Q: The target is a response regulator receiver domain-containing protein from Sphingomonadaceae: MRRTIADLTVSRFPAFEEHRLQRSHLIAVVDDDAGMCDAIAELLEVLEFDSDQFSSAEAFLSALAERSFDCLISDIRMPGMDGLELGWRTAILVPEMPVIFVSSMDNEQVRRKASRLGAVAFLRKPIDVDQLQLQVERALRRTHPSTGC

The starting antibody Fv, numbered sequentially along each chain, is: VH: DVQLQESGPSLVKPSQTLSLTCSVTGDSITDNHWSWIRKFPGNRLEYMGYVFFSGSINYNPSLKSRISITRDTSKNQYYLDLNSVTTEDTATYYCANLDFDYWGQGTLVTVSA VL: DIVLTQSPATLSVTPGNSVSLSCRASQSILNSLHWYQQKSHESPRLLIKAASERASGIPSRFSGSGSGTDFTLSINSVETEDFGMYFCQQFFGTPITFGGGTKLEIK

Folding the sequences together gives this model.
Amino acid sequence: MRRTIADLTVSRFPAFEEHRLQRSHLIAVVDDDAGMCDAIAELLEVLEFDSDQFSSAEAFLSALAERSFDCLISDIRMPGMDGLELGWRTAILVPEMPVIFVSSMDNEQVRRKASRLGAVAFLRKPIDVDQLQLQVERALRRTHPSTGC
Amino acid sequence: DVQLQESGPSLVKPSQTLSLTCSVTGDSITDNHWSWIRKFPGNRLEYMGYVFFSGSINYNPSLKSRISITRDTSKNQYYLDLNSVTTEDTATYYCANLDFDYWGQGTLVTVSA
Amino acid sequence: DIVLTQSPATLSVTPGNSVSLSCRASQSILNSLHWYQQKSHESPRLLIKAASERASGIPSRFSGSGSGTDFTLSINSVETEDFGMYFCQQFFGTPITFGGGTKLEIK
């Protein structure tokens, strides 16, 4: 397991070679459930994305002051600042960073409000790996989110 | 257009609860984020708290033991209750959305014996 | 709490001249800063959001710049209707906080 982007051309031993992208995207994962953060991070690793995990919205915002992320995956229900409020703040702070919400509850009102915040996707727990891959890859191809007037 | 209007008493006695209403037109109370701000004599602004559209509430820690913000969706209103007021709570009180691009006109509340 | 320090406290200017108002944060807040104008007997009016983005309907003589800890509101060719109070406000941390204000007055 590697936490950094690996070069495709380098091996420490002659017979050992890795077929990895020159640069992997860095995904932020925010969920107060450590097991869920670990599960999402493992799925992202299989999909060849790097990730950093945060147990709260506040911890993520503190990290955002010092480093950049290519995408945010956030749970909605969390103690303190919830995920919808985090999404609202990040839409102002980093409008180019796509946001994907995850939730145990799938409710039309919540989906509509997430869409108003500019979220690119809403995923129901337990997370389907094919849907996660699709939405993350789609999010990373965007140059900037479309905004409503 | 979204419009906000504060209403409530202009005079409150010390130790009482200050209760204000913000009436919202042009938007549903559950489709936006709503806040209370006050301006003291001397032009100092203080954020008091908000309710996010999700129902999540945030209070200024300096007021946490005394403040309550609630909503009534059937009346399209949200409310401020500030307990145990003193003369130091004399201020102009504003309701505003959390983006702060829509503000009420403000209501002066004087706390005096 | 994130403290915002505005300077100067009062700025006297002759109409037609340009001015710059300063807001300094006690920690990095990225671009999470709004600027407001409040004239006597009026509600605050949003001028600049996210450090540099003019709000709808705000004249181009108003501009904002800065990121991190140091922010500036610039007013080119001040007009008589521009006199009043100016506040900065951060929305990076909780609680949301305001600066102490700068009074812009006629010289």

A: Every structure and binding effect described here is computed, not measured.

Q: What do VH Tyr50→Met and VL Asn31→Val do?

A: Predicted binding is far weaker. VH Tyr50, in CDR-H2, hydrogen-bonds to the target's helical Glu85 and Arg89, while VL Asn31 only grazes target Ile92 and Leu93. The mutant cannot be placed reliably, so blaming the lost tyrosine hydroxyl is only an inference.

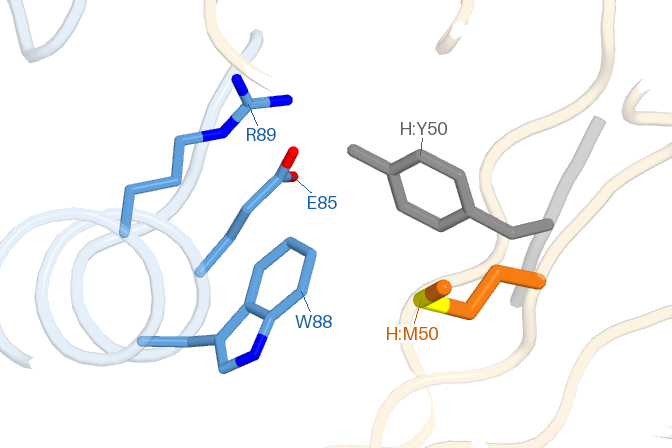
VH Tyr50→Met near Glu85, Trp88 and Arg89, with the old side chain gray, the new one orange and target residues blue. Only one of the repeated predictions is pictured each time, with dashes for its possible hydrogen bonds; some don't hold up in repeat predictions, and the text doesn't count them.

Q: How about VH His33→Trp with VL Leu30→Trp?

A: This mutant ranks far worse, with no dependable binding geometry. VH His33 brushes target Trp88, and VL Leu30, in CDR-L1, rests against target Leu64 and Leu93. Either tryptophan may be too bulky.

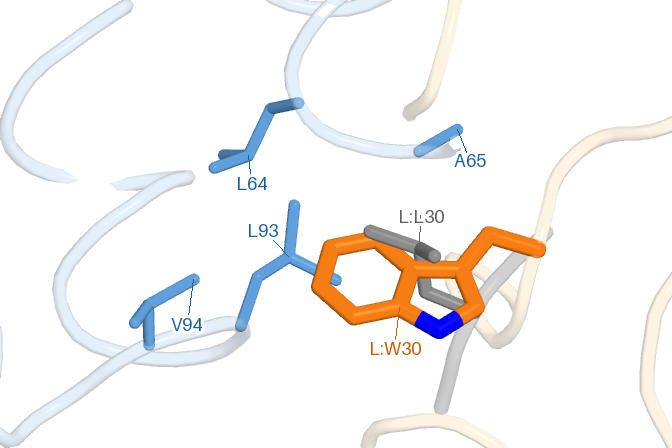
VL Leu30→Trp beside target Leu64, Ala65 and Leu93.

Q: And VH Ser54→Leu with VL Ser28→Lys?

A: Predicted binding is stronger, and this becomes the working design. VH Leu54 trades serine's hydrogen bond to target Asp82 for nonpolar contact with target Leu84, while VH Ser56 takes over bonding to that loop aspartate. VL Lys28 forms a salt bridge with target Glu66, where serine merely skimmed target Ala65. Either gain could be responsible.

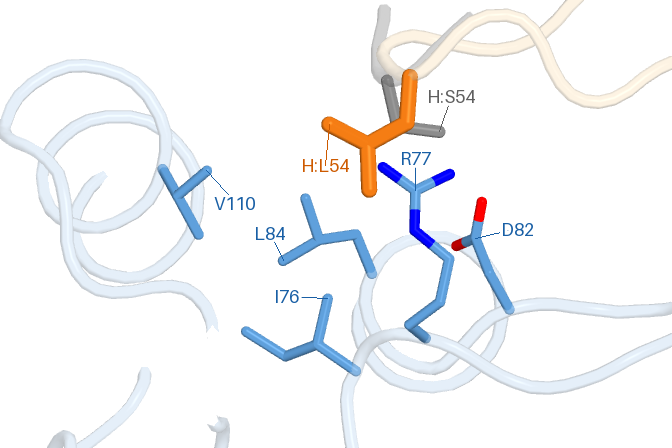
VH Ser54→Leu near target Asp82 and Leu84.

Q: What about VL Phe91→Ala and VL Gly93→Ser, in CDR-L3?

A: The mutant is a poorer predicted binder. VL Ala91 keeps the backbone hydrogen bond to target Arg89 but loses the ring's contact with target Ile92, the likely cost. VL Ser93, like glycine, hardly reaches that arginine.

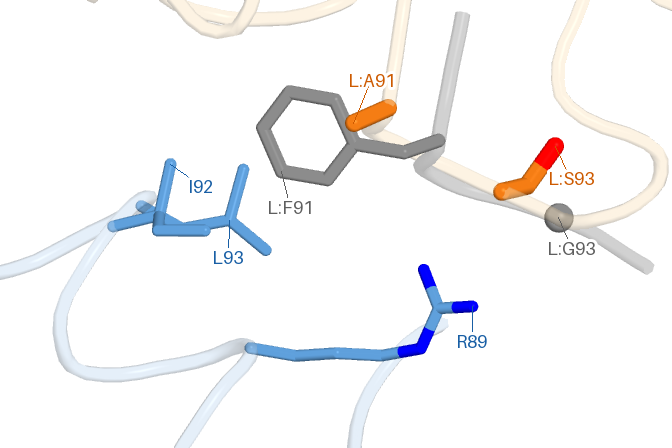
VL Phe91→Ala and Gly93→Ser near target Arg89, Ile92 and Leu93.

Q: What follows from VH Tyr50→Trp and VH Phe52→Val?

A: The pair ranks worse. VH Trp50 hydrogen-bonds to target Glu85 but not Arg89. VH Phe52 lies against target Leu84, Glu85 and Trp88, whereas the smaller valine meets only Asp82. VH Ser56 also loses its hydrogen bond.

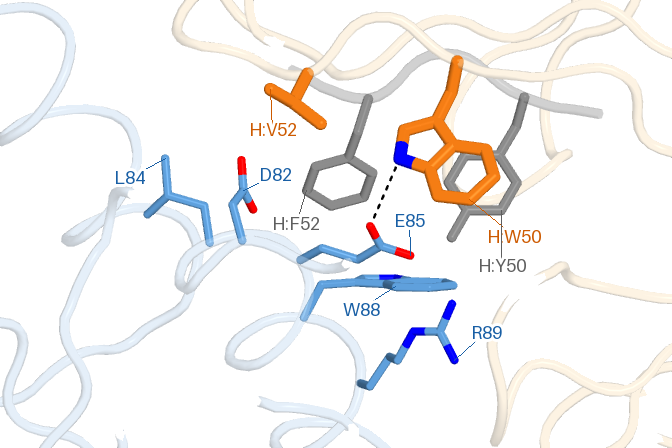
VH Tyr50→Trp and Phe52→Val near target Asp82, Glu85, Trp88 and Arg89.

Q: How do VH Phe53→Tyr and VL Ala50→Arg fare?

A: They are predicted to diminish binding. VH Tyr53 adds target Leu117 to phenylalanine's contacts with Leu84 and Lys113. VL Arg50 bonds to the backbone of target Ile92, which alanine scarcely meets. However, VL Leu30 leaves target Leu93 and VL Phe92 loses its backbone bond to target Arg89, perhaps outweighing the gains.

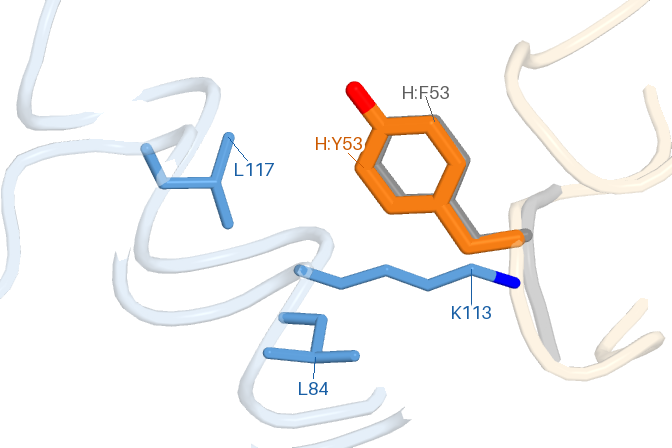
VH Phe53→Tyr among target Leu84, Lys113 and Leu117.

Q: And VH Phe52→Leu with VH Leu98→Val?

A: Predicted binding is weaker. VH Val98, in CDR-H3, preserves contact with target Trp88, but VH Leu52 retains only target Glu85, and the VH Ser56 hydrogen bond disappears. Leucine probably covers this surface less well than a flat ring.

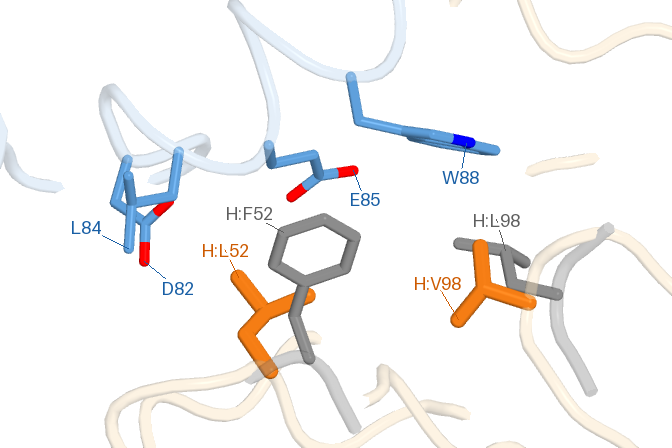
VH Phe52→Leu and Leu98→Val near target Leu84, Glu85 and Trp88.

Q: What about VH Thr30→Lys and VL Phe91→Met?

A: The mutant ranks about the same and is not kept. VH Lys30 gives up threonine's marginal contact with target Lys113. VL Met91 leans on target Trp88 instead of Ile92 and still bonds to Arg89, though VL Phe92 no longer does. A sizable nonpolar side chain may suffice here.

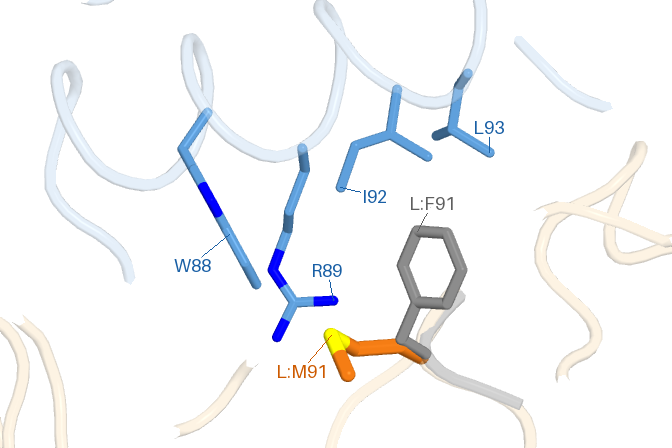
VL Phe91→Met near target Trp88, Arg89 and Ile92.

Q: Suppose VH Phe52→Leu comes with VL Asn31→Pro?

A: That is a far poorer predicted binder. VH Leu52 again loses target Leu84 and Trp88, and VL Pro31 largely surrenders asparagine's contact with target Leu93. The steeper drop than with the earlier VH Leu52 mutant suggests proline adds harm, perhaps by constraining CDR-L1.

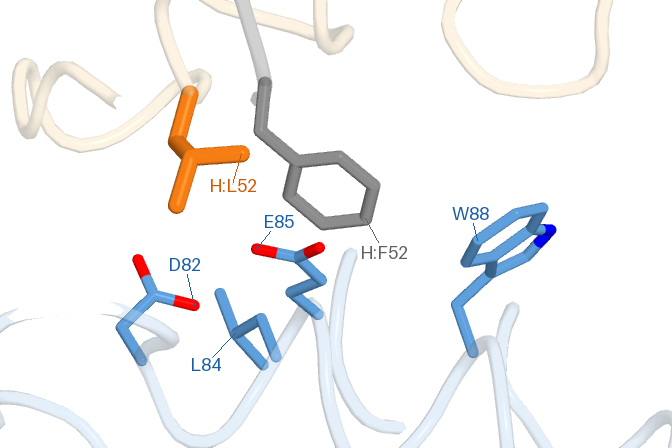
VH Phe52→Leu near target Leu84, Glu85 and Trp88.

Q: What do VH Leu98→Asn and VL Ile29→Val do?

A: Predicted binding is weaker. Polar VH Asn98 hardly engages target Trp88, and VH Phe52 slips off that ring too, suggesting it needs nonpolar cover. VL residue 29 only brushes target Leu93 either way.

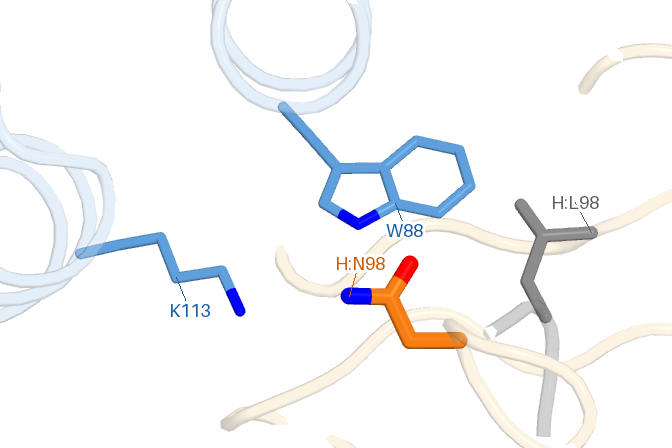
VH Leu98→Asn near target Trp88 and Lys113.

Q: And VH Leu54→Tyr with VL Thr94→His?

A: This mutant ranks worse. VH Tyr54 keeps target Leu84, reaches Lys113, and hydrogen-bonds to Asp82 and the Glu85 backbone. VL His94 loses just a faint contact with target Arg89. The contacts do not explain the decline.

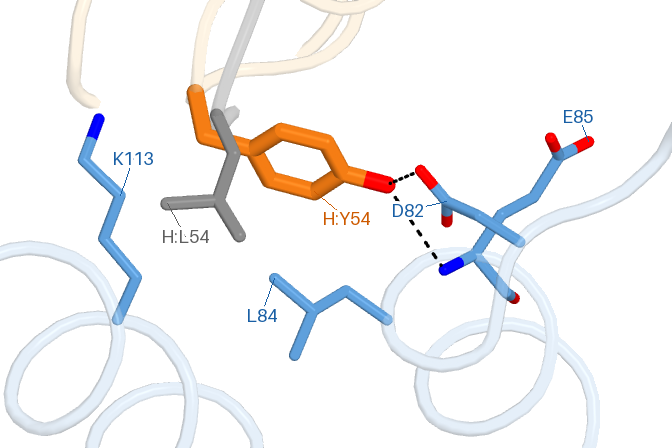
VH Leu54→Tyr near target Asp82, Leu84, Glu85 and Lys113, with the old binder laid onto the new pose.

Q: How about VH Ser56→Asn and VL Ser32→Gly?

A: They are predicted to boost binding, and both enter the working design. VH Asn56 keeps serine's bond to target Asp82, nestles against it and also bonds to the target's Gly80 backbone. VL residue 32 stays marginal to target Leu93, so the longer amide is the likelier contributor.

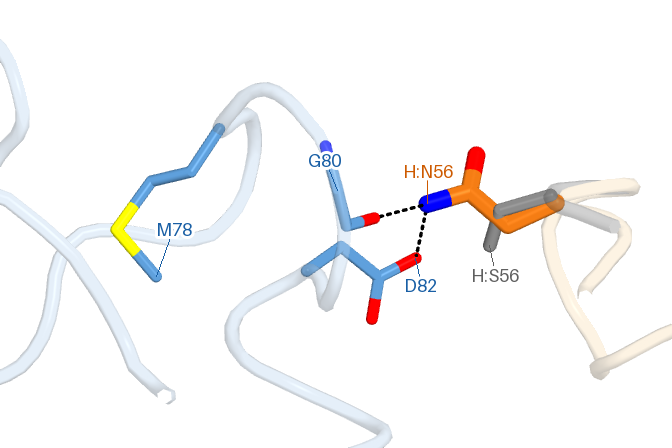
VH Ser56→Asn near target Gly80 and Asp82.

Q: What comes of VH Leu54→Trp and VL Gly93→Leu?

A: The mutant is a better predicted binder and becomes the working design. VH Trp54 extends beyond target Leu84 to Glu85, Lys113 and Leu117. VL Leu93 reaches target Leu61, which glycine does not. VH Phe53 gains target Arg116 and Leu117, and VL Asn31 bonds to the target's Leu93 backbone, although VH Phe52 loses target Leu84 and VH Asn56 loses target Gly80. Broader nonpolar burial by either mutation may explain the gain.

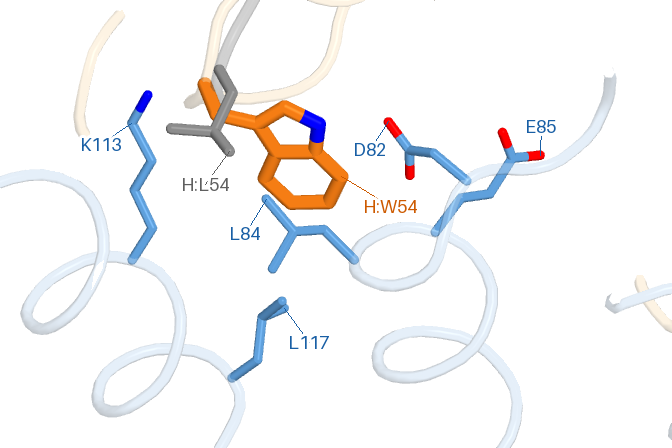
VH Leu54→Trp among target Leu84, Glu85, Lys113 and Leu117, with the old binder laid onto the new pose.

Q: And VH Phe53→Tyr with VL Lys49→Arg?

A: Predicted binding is essentially unchanged, so neither is kept. VH Tyr53 gains a bond to the target's Lys113 backbone but loses Leu117. VL Arg49, in the framework, contacts target Ile92 more fully than lysine. These shifts may cancel.

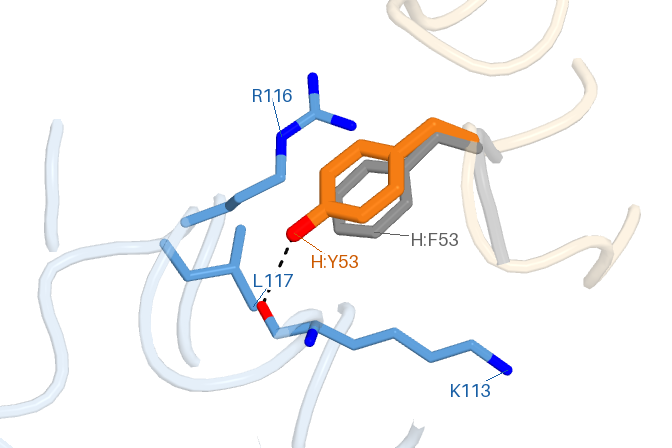
VH Phe53→Tyr near target Lys113, Arg116 and Leu117.

Q: What about VH Leu98→Tyr and VL Gly32→Arg?

A: They rank far worse, and the complex cannot be modelled reliably. Both enlarge side chains, beside target Trp88 and Leu93 respectively, so crowding is plausible.

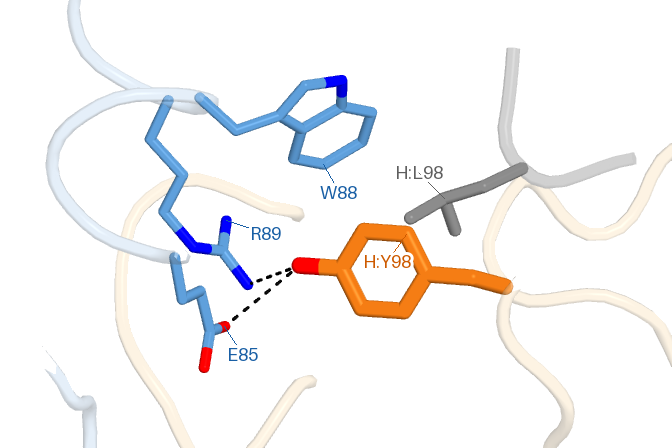
VH Leu98→Tyr near target Glu85, Trp88 and Arg89.

Q: How do VH Phe52→Trp and VL Phe92→Leu fare?

A: Predicted binding is weaker. VH Trp52 adds target Leu84 and a bond to Asp82, but VH Tyr50 loses target Arg89 and VH Phe53 loses target Arg116 and Leu117. VL Leu92 keeps target Leu61 while losing Leu93 and the backbone bond to Arg89. The larger VH ring may displace its neighbors.

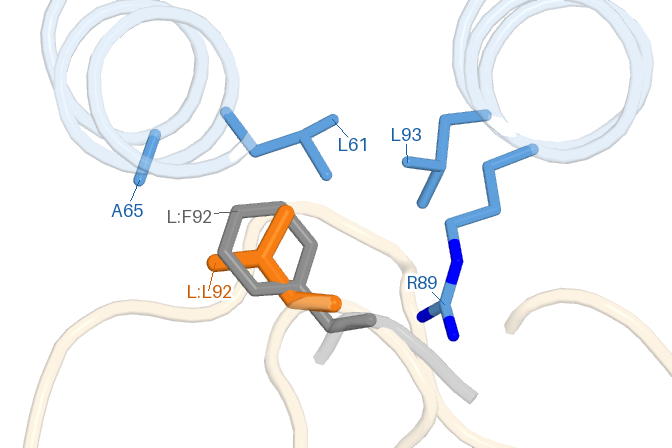
VL Phe92→Leu near target Leu61, Arg89 and Leu93.

Q: And VL Lys28→Ser with VL Phe92→Leu?

A: This is a far poorer predicted binder. VL Leu92 retains phenylalanine's contacts here, but VL Ser28 swaps the salt bridge to target Glu66 for a bond to the Ala65 backbone. VH Asp31 loses its salt bridge to target Arg116, and VH Phe53 and Trp54 leave target Leu117. The lysine probably matters, though it never changes alone.

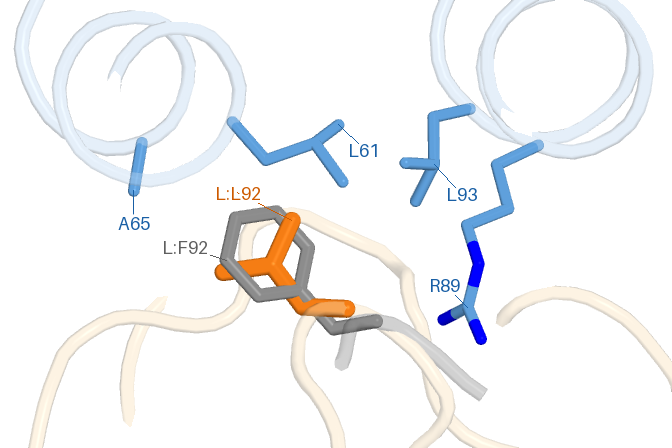
VL Phe92→Leu beside target Leu61, Ala65, Arg89 and Leu93.

Q: Which design is best overall?

A: The one carrying VH Trp54 and Asn56 with VL Lys28, Gly32 and Leu93. It ranks far better than the start, with a confidently predicted interface: VH: DVQLQESGPSLVKPSQTLSLTCSVTGDSITDNHWSWIRKFPGNRLEYMGYVFFWGNINYNPSLKSRISITRDTSKNQYYLDLNSVTTEDTATYYCANLDFDYWGQGTLVTVSA VL: DIVLTQSPATLSVTPGNSVSLSCRASQKILNGLHWYQQKSHESPRLLIKAASERASGIPSRFSGSGSGTDFTLSINSVETEDFGMYFCQQFFLTPITFGGGTKLEIK

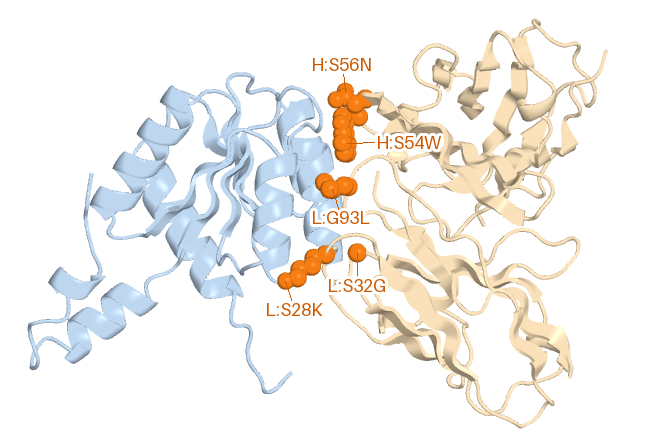
The final complex, with target pale blue, binder pale orange and side chains differing from the start as orange spheres.

Q: What does this target want from a binder?

A: The predictions favor nonpolar cover on its helices, supported by polar partners. In VH, that means Tyr50 bonding to target Glu85 and Arg89, Phe52 and Leu98 against target Trp88, and aromatic residues 53 and 54, with tryptophan at 54, around target Leu84, Lys113 and Leu117. VH Asn56 pairs with target Asp82, and VH Asp31 with target Arg116.

In VL, they favor Lys28 opposite target Glu66, and nonpolar residues at 30 and 91 to 93 across target Leu61, Leu64, Ile92 and Leu93, with backbone bonds to target Arg89.

They disfavor replacing VH Tyr50 or Phe52, a polar or aromatic VH residue 98, shrinking VL Phe91 or Phe92, valine or proline at VL 31, and great bulk at VH 33 or VL 30 and 32. Because the mutations come in pairs, each preference remains an inference.